# Nanobody replacements against a DUF306 domain-containing protein

The target is a DUF306 domain-containing protein from *Corynebacterium halotolerans*.

Target sequence: MAVGAAAGALLLCGCDSPPGEDAPDPEGTWGSREPGHPELTLEADGRAHGTDGCNQFTGSWYLADTEITFVDMTSTLMACENVDDWFADAATATIDDDTMHCFDAAGREIGTLPRQG

Starting nanobody (both chains are numbered sequentially, with no antibody scheme): QVQLVESGGGLVQAGGSLRLSCAASGRTLSEYAMGWFRQAPGKEREIVGAIWSSGVKTYYADSVRGRVTISRDYAQNTVYLQMNSLKPEDTAVYYCAAARRGKGYWGSDPEKYDYWGQGTQVTVSS

Modelled complex:
């Protein structure tokens, strides 16, 4: 009756998603501190820096909706035999809890980085 | 097979700018890291800069840092080298080169690049 219609209108308040619980939190350090492994730090001011396991890099990042985009990454160009530097090819990422999923420019997933400590 | 053709070289006065292009045919460059090299008379071929396959990550040699920019256009299968504030010491033949990333390194060593263009001359006058 009027209660059901009023309850329906009131139920459109969007109470299904509390603020903050589903929002990505990209800031911090991701990956591993061990030599030969990728480590990525995302700063609050949009700066990014780290290593792909071989080369050091600095650049920027931004978040749009749930997608992290890496921008203007300047890197060293060292040669490292037998290092899987897969993160060097990352263009974007998404976060699932404490796991960052990294993607190349074609949108293919190329690896993951665990959140550090 | 990948065929690379450089263009955009020429004669320019010091302080000027040039944009070099490296057009690829045979295969798309999307799976390749790309390097720009140069060779002045009597000198060894040296790295100018590189761009990873993502198009996001770049390297620039100290001698050109701040004066050059490498970019990729995947739709046109082309890599660019924008050079500004050119100096007489930038005079050289410029080459683009492609390396498929795999185990091992590709870096600044010309021997690690699988495909090369024929080069384009850049001459910077005083």
């Amino acid at each position: 009756m009027a209660v059901g219609a009023a309850a329906g209108a009131l139920l459109l308040c969007g109470c299904d998603s509390p603020p903050g619980e589903d929002a990505p939190d990209p800031e911090g350090t991701w990956g591993s501190r061990e030599p030969g492994h990728p480590e990525l730090t995302l700063e609050a001011d949009g700066r990014a820096h780290g290593t792909d396991g071989c080369n050091q890099f600095t650049g920027s990042w931004y978040l749009a909706d749930t997608e992290i985009t890496f921008v203007d990454m300047t890197s060293t160009l060292m040669a490292c035999e037998n290092v899987d530097d897969w993160f060097a090819d990352a263009a974007t990422a998404t976060i699932d809890d404490d796991t960052m999923h990294c993607f190349d420019a074609a949108g293919r997933e190329i690896g993951t980085l665990p959140r550090q400590g | 097979q990948v065929q690379l053709v450089e263009s955009g070289g020429g004669l320019v006065q010091a302080g000027g700018s040039l944009r070099l292009s490296c057009a690829a045919s045979g295969r798309t460059l999307s799976e390749y890291a790309m390097g720009w090299f140069r060779q002045a008379p009597g000198k060894e071929r040296e790295i100018v800069g590189a761009i990873w396959s993502s198009g996001v990550k770049t390297y620039y040699a100290d001698s050109v840092r701040g004066r050059v920019t490498i970019s990729r256009d995947y739709a046109q299968n082309t890599v660019y080298l924008q050079m500004n504030s050119l100096k007489p010491e930038d005079t050289a033949v410029y080459y683009c080169a492609a390396a498929r990333r795999g185990k091992g390194y590709w870096g600044s060593d010309p021997e690690k690049y699988d495909y090369w263009g024929q080069g384009t001359q850049v001459t910077v006058s005083s």

All structures and effects described here are model predictions, untested by experiment.

## K57R and Y105T

The binder's K57, in CDR2, forms a salt bridge with target D52 and rests against target F57, M73, S75 and A88. Y105, in CDR3, only grazes target A79 and C80. In this mutant, the predicted interaction with the target is strengthened, and both replacements are carried forward. R57 keeps lysine's contacts and adds a hydrogen bond to target S75, while T105 stays peripheral. Arginine's extra hydrogen-bond donors may explain the gain, though neither replacement is tried alone.

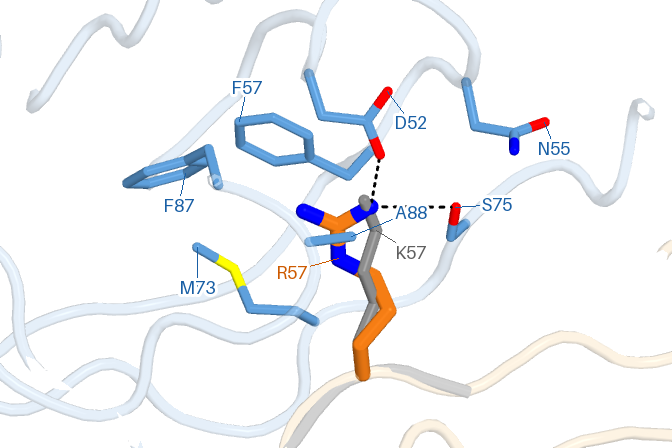
K57R near target D52, F57, M73 and S75, with the old side chain gray, the new one orange and target residues blue. Dashes in these pictures mark polar contacts in a single prediction; the text counts only contacts that most of the models share.

## V56Q and Y59T

In CDR2, V56 lies against target F70, V71, M73 and A91 and pairs its backbone with M73. Y59 covers target S75, T76 and L77. With these replacements introduced, predicted affinity falls sharply. The mutant has no reliable placement on the target, possibly because glutamine is too polar for valine's patch or threonine too small to replace a ring.

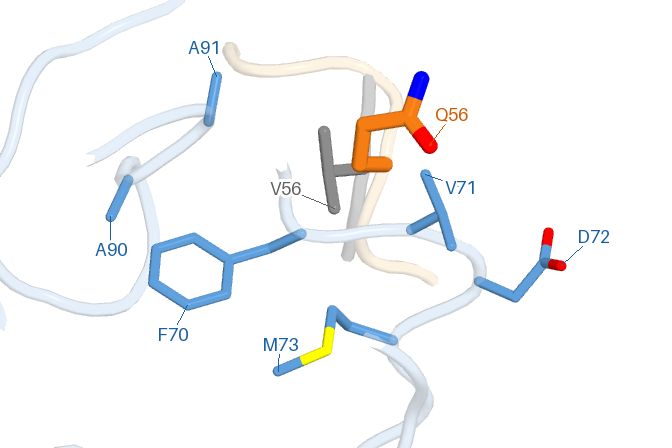
V56Q near target F70, V71, M73 and A91.

## S54G, R57T, R101K and K103F

S54 touches target D89, and R57 bridges to target D52. In CDR3, R101 forms salt bridges with target D85 and D89, and K103 touches target D84. Of the two, the best design so far is predicted to bind far better than this mutant. T57 loses the D52 bridge and most of its packing, K101 bridges only to D89, and V56 loses its backbone bond. These losses probably outweigh new contacts such as F103 against target N82.

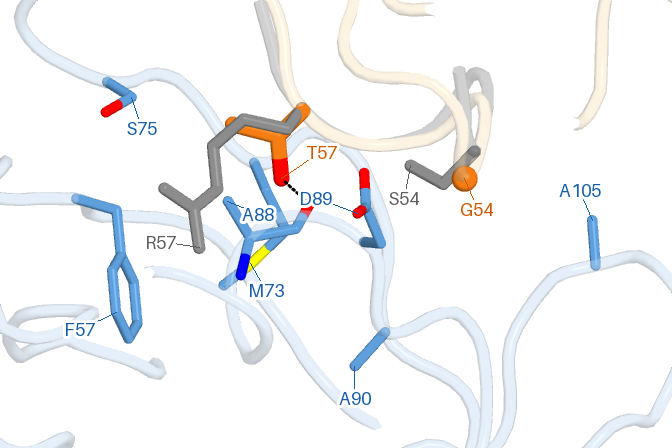
R57T and S54G near target F57, M73, A88 and D89.

## S54Y and K103Y

S54 and K103 sit against target D89 and D84, respectively. Replacing both with tyrosine is predicted to be unfavorable for binding. Y54 reaches target D104, A106 and R108, and Y103 adds target N82 and V83. However, the binder's S53 loses its hydrogen bond to D89, and W52 and V56 lose some packing, suggesting that the added bulk unsettles CDR2.

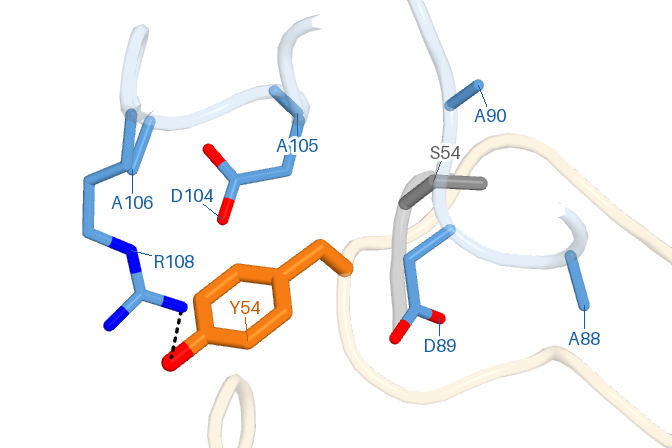
S54Y near target D89, D104, A106 and R108.

## E31D, W52F, S53G and R57S

E31, in CDR1, has no stable contact. W52 lies against target S75, L77 and A88, S53 hydrogen-bonds to target D89, and R57 bridges to target D52. In this mutant, the modelled interaction is greatly weakened. D31 gains a salt bridge with target R108, but F52 misses L77, S57 misses D52, and V56 loses most of its packing. The smaller CDR2 side chains probably leave the interface underfilled.

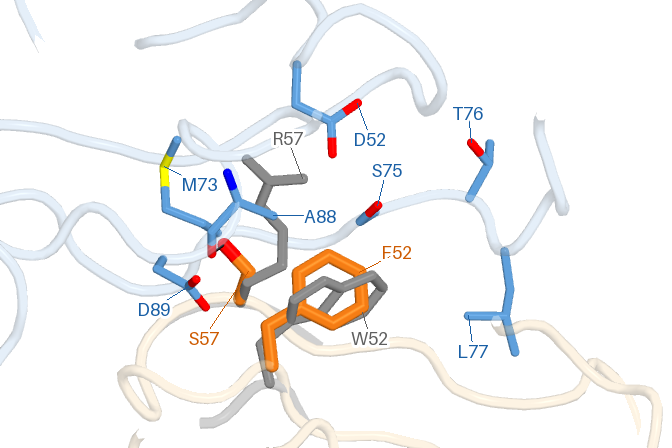
W52F and R57S near target D52, S75, L77 and A88.

## V56K and S108M

V56 occupies the patch around target F70 and M73, while S108, in CDR3, brushes target L77. With these replacements, expected affinity drops steeply. M108 settles against L77, but K56 retains only its backbone bond and contact with target A91. A long, charged side chain seems poorly suited to this nonpolar patch.

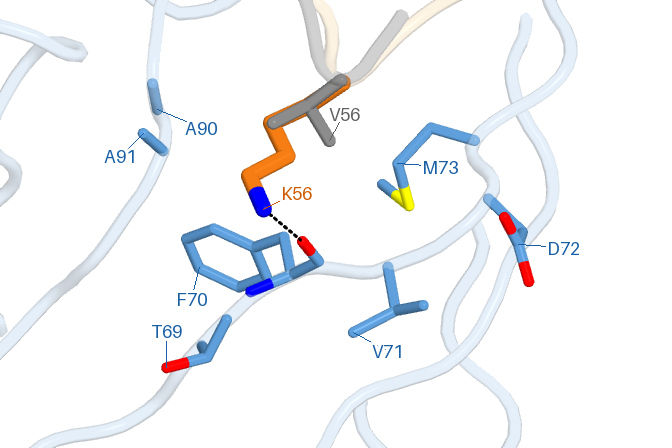
V56K near target F70, V71, M73 and A91.

## R57N and Y59R

R57 pairs with target D52, and Y59 covers target S75 to L77. The best design so far is predicted to be much the better binder of the two. The mutant cannot be placed with confidence. Asparagine lacks arginine's reach and charge, and arginine may be a poor substitute for the ring at 59.

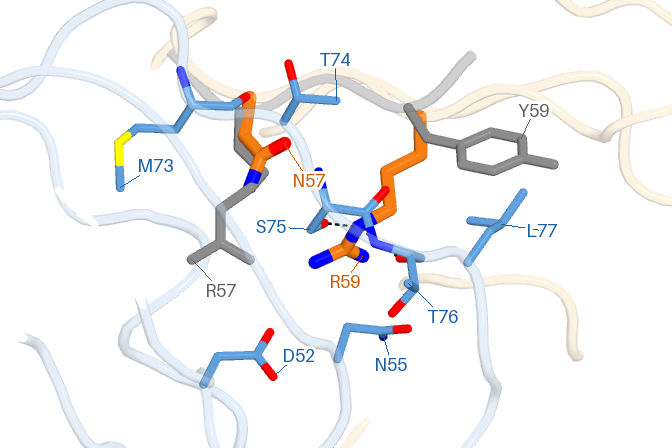
R57N and Y59R near target D52, S75, T76 and L77.

## E31N and Y59E

E31 makes no lasting contact, whereas Y59 lies along target S75 to L77. This pair of replacements is predicted to be strongly unfavorable, and no dependable complex emerges. Y59E is the likelier cause, since it trades a contacting ring for a negative charge against an acidic target.

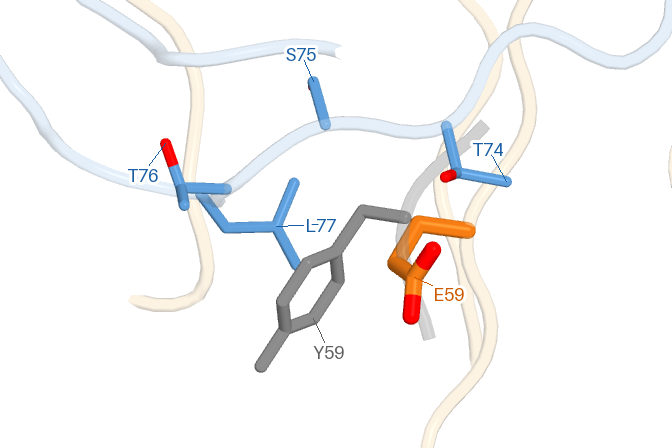
Y59E near target S75, T76 and L77.

## W52I, S54G, R101E and T105Y

W52 touches target S75, L77 and A88, S54 touches target D89, R101 bridges to target D85 and D89, and T105 skims target A79 to E81. In this mutant, the predicted interaction is much weaker. I52 touches only D89, G54 leaves that residue, and E101 and Y105 make no steady contact. Lost tryptophan packing and repulsion between E101 and the target's aspartates probably both contribute.

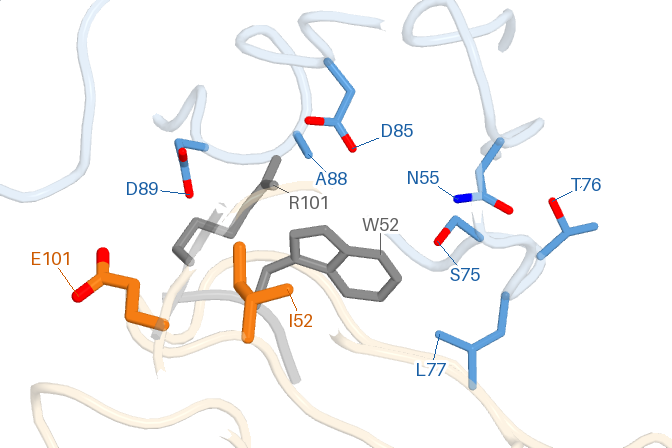
W52I and R101E near target L77, D85, A88 and D89.

## A50V, S54I, V56I and Y59V

In CDR2, A50 grazes target L77, S54 meets target D89, V56 meets target F70 and M73, and Y59 covers target S75 to L77. With all four replaced, computed affinity falls a long way. No trustworthy binding arrangement remains to show why, but adding branched, nonpolar side chains is evidently not enough.

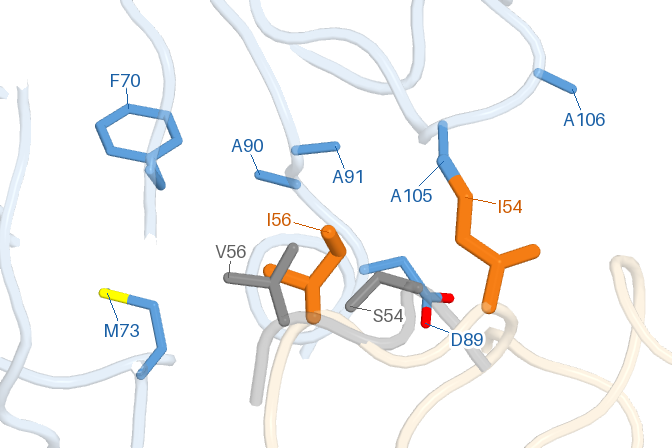
V56I and S54I near target F70, M73, D89 and A91.

## T58N and T105S

T58 pairs its backbone with target M73 and S75, while T105 lightly touches target A79 to E81. Neither this mutant nor the best design so far is predicted to bind better, and the replacements are not kept. N58 preserves the backbone pairing, which may explain the tolerance. New hydrogen bonds from N58 to target T74 and from S105 to target N55 bring no net gain.

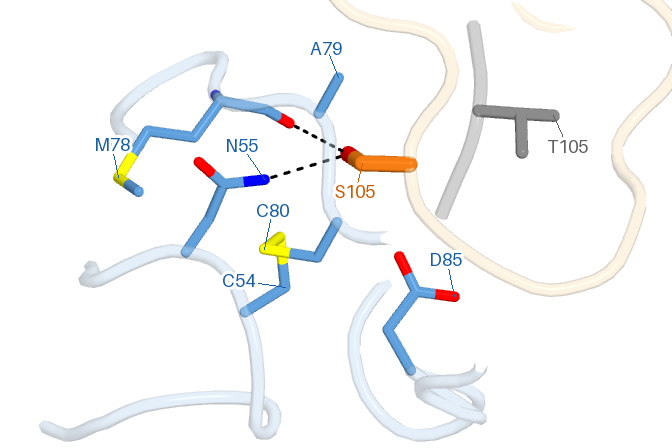
T105S near target N55, A79 and C80, with the old binder laid onto the new pose.

## T58S, Y59R, G102S and K103R

T58 and Y59 run along target M73 to L77, G102 has no stable contact, and K103 touches target D84. Together these replacements are predicted to be very unfavorable, leaving no credible pose. Suspicion falls on Y59R, since the others are chemically mild and Y59R also appears in an earlier mutant without a reliable pose.

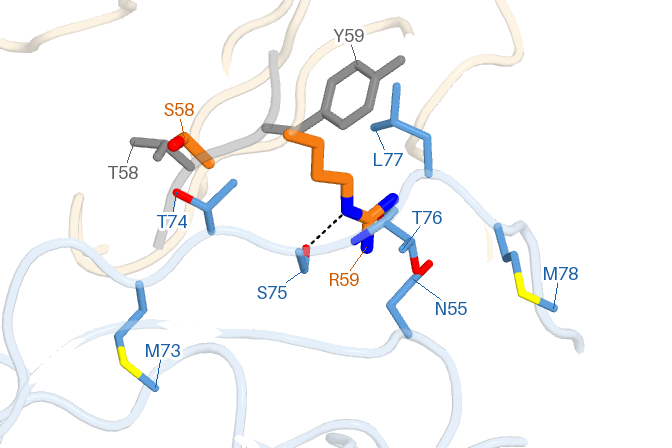
Y59R and T58S near target M73, S75, T76 and L77.

## V56R and Y59R

V56 contacts target F70, V71, M73 and A91, and Y59 contacts target S75 to L77. In the double-arginine mutant, the modelled interaction is severely weakened, and its placement is uncertain. Although the target is acidic, neither patch offers these arginines an obvious charge partner.

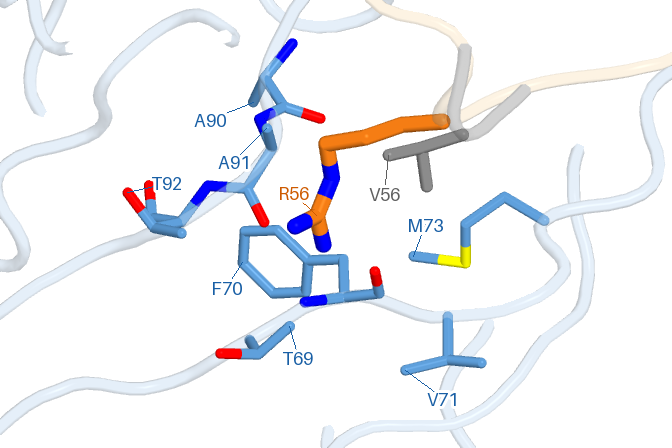
V56R near target F70, M73 and A91, with the mutant laid onto the earlier design's pose.

## W52F, R101F, G102F and T105L

W52 touches target S75, L77 and A88, and R101 bridges to target D85 and D89. G102 and T105 make little or no contact. With these replacements introduced, predicted affinity falls heavily. F52 keeps only A88, the CDR3 phenylalanines find no steady partner, and L105 merely grazes target A79. Nothing appears to compensate for the lost packing and salt bridges.

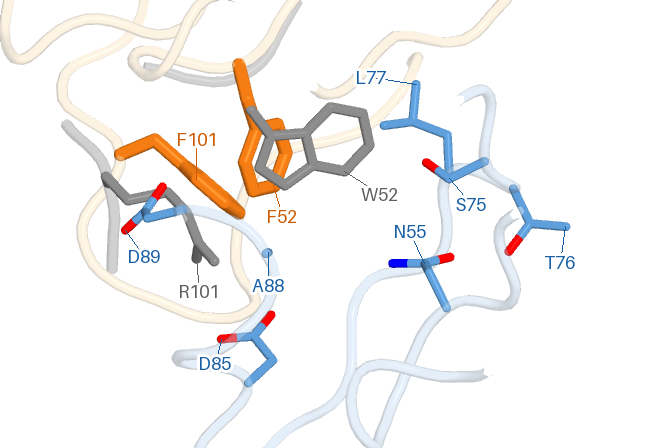
W52F and R101F near target L77, D85, A88 and D89.

## R57L, K103G, G104N and S108Y

R57 bridges to target D52, K103 touches target D84, G104 pairs its backbone with target C80, and S108 brushes target L77. The best design so far is predicted to outbind this mutant by a wide margin. L57 keeps arginine's packing but loses its salt bridge and hydrogen bond, suggesting that packing alone is insufficient here. G103 and N104 also lose contact, so the cause may be shared.

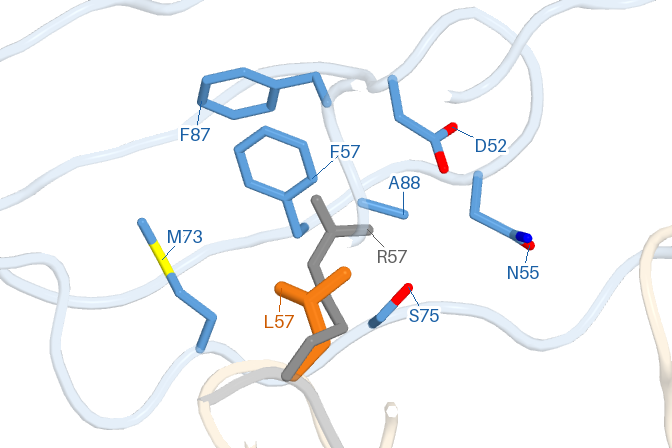
R57L near target D52, F57, M73 and S75.

## A50L, Y59H, G107Y and S108Q

A50, G107 and S108 each graze target L77, and Y59 covers target S75 to L77. This combination is predicted to be favorable for binding and is carried forward. H59 still rests on T76 and L77 and hydrogen-bonds to the S75 backbone. Y107 and Q108 both close against L77, with Q108 also bonding to its backbone, while L50 remains marginal. V56 loses some packing, but fuller enclosure of L77 plausibly outweighs this. No single replacement can be credited.

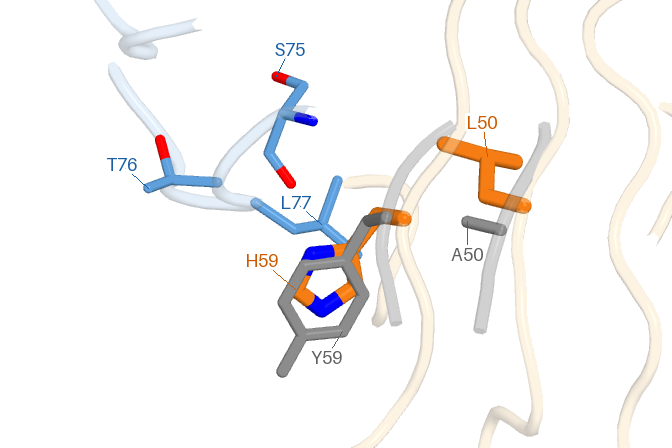
Y59H and A50L near target S75, T76 and L77.

## Final design

The best design overall carries A50L, K57R, Y59H, Y105T, G107Y and S108Q. It is predicted to bind far better than the starting nanobody, with a confidently modelled interface.

Final sequence: QVQLVESGGGLVQAGGSLRLSCAASGRTLSEYAMGWFRQAPGKEREIVGLIWSSGVRTHYADSVRGRVTISRDYAQNTVYLQMNSLKPEDTAVYYCAAARRGKGTWYQDPEKYDYWGQGTQVTVSS

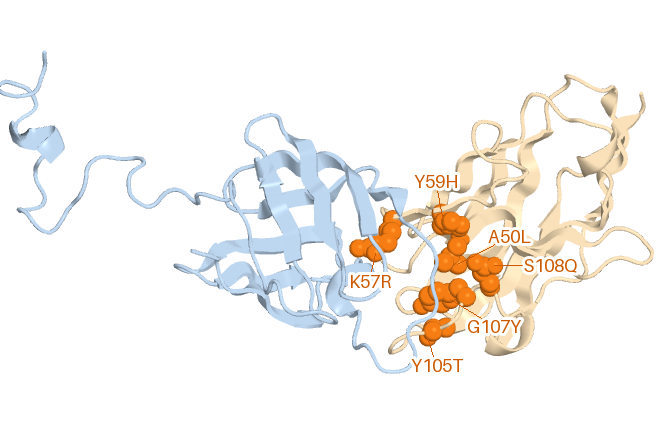
The final complex, with the target pale blue, the binder pale orange and side chains that differ from the start as orange spheres.

## What this target wants from a binder

The predictions favor a CDR2 whose backbone, at positions 56 and 58, pairs with target M73 and S75. Along it, they favor a large aromatic at 52, small polar residues at 53 and 54 beside target D89, and valine at 56 against target F70. Position 57 suits a long, positive side chain, especially arginine, that lies over target F57 and M73 and reaches D52. Position 59 suits a flat ring, histidine or tyrosine, while 58 tolerates asparagine.

In CDR3, the predictions favor tyrosine at 107 and glutamine at 108 around target L77. They also favor arginine at 101 among the target's aspartates, where its salt-bridge partner in the final design is D104.

Replacements to avoid are those that shrink 52, shorten or neutralize 57, remove the ring at 59, put long polar or charged side chains at 56, or remove the positive charge at 101. These preferences are inferred from mutants with several replacements each, so they are firmest where the same pattern recurs.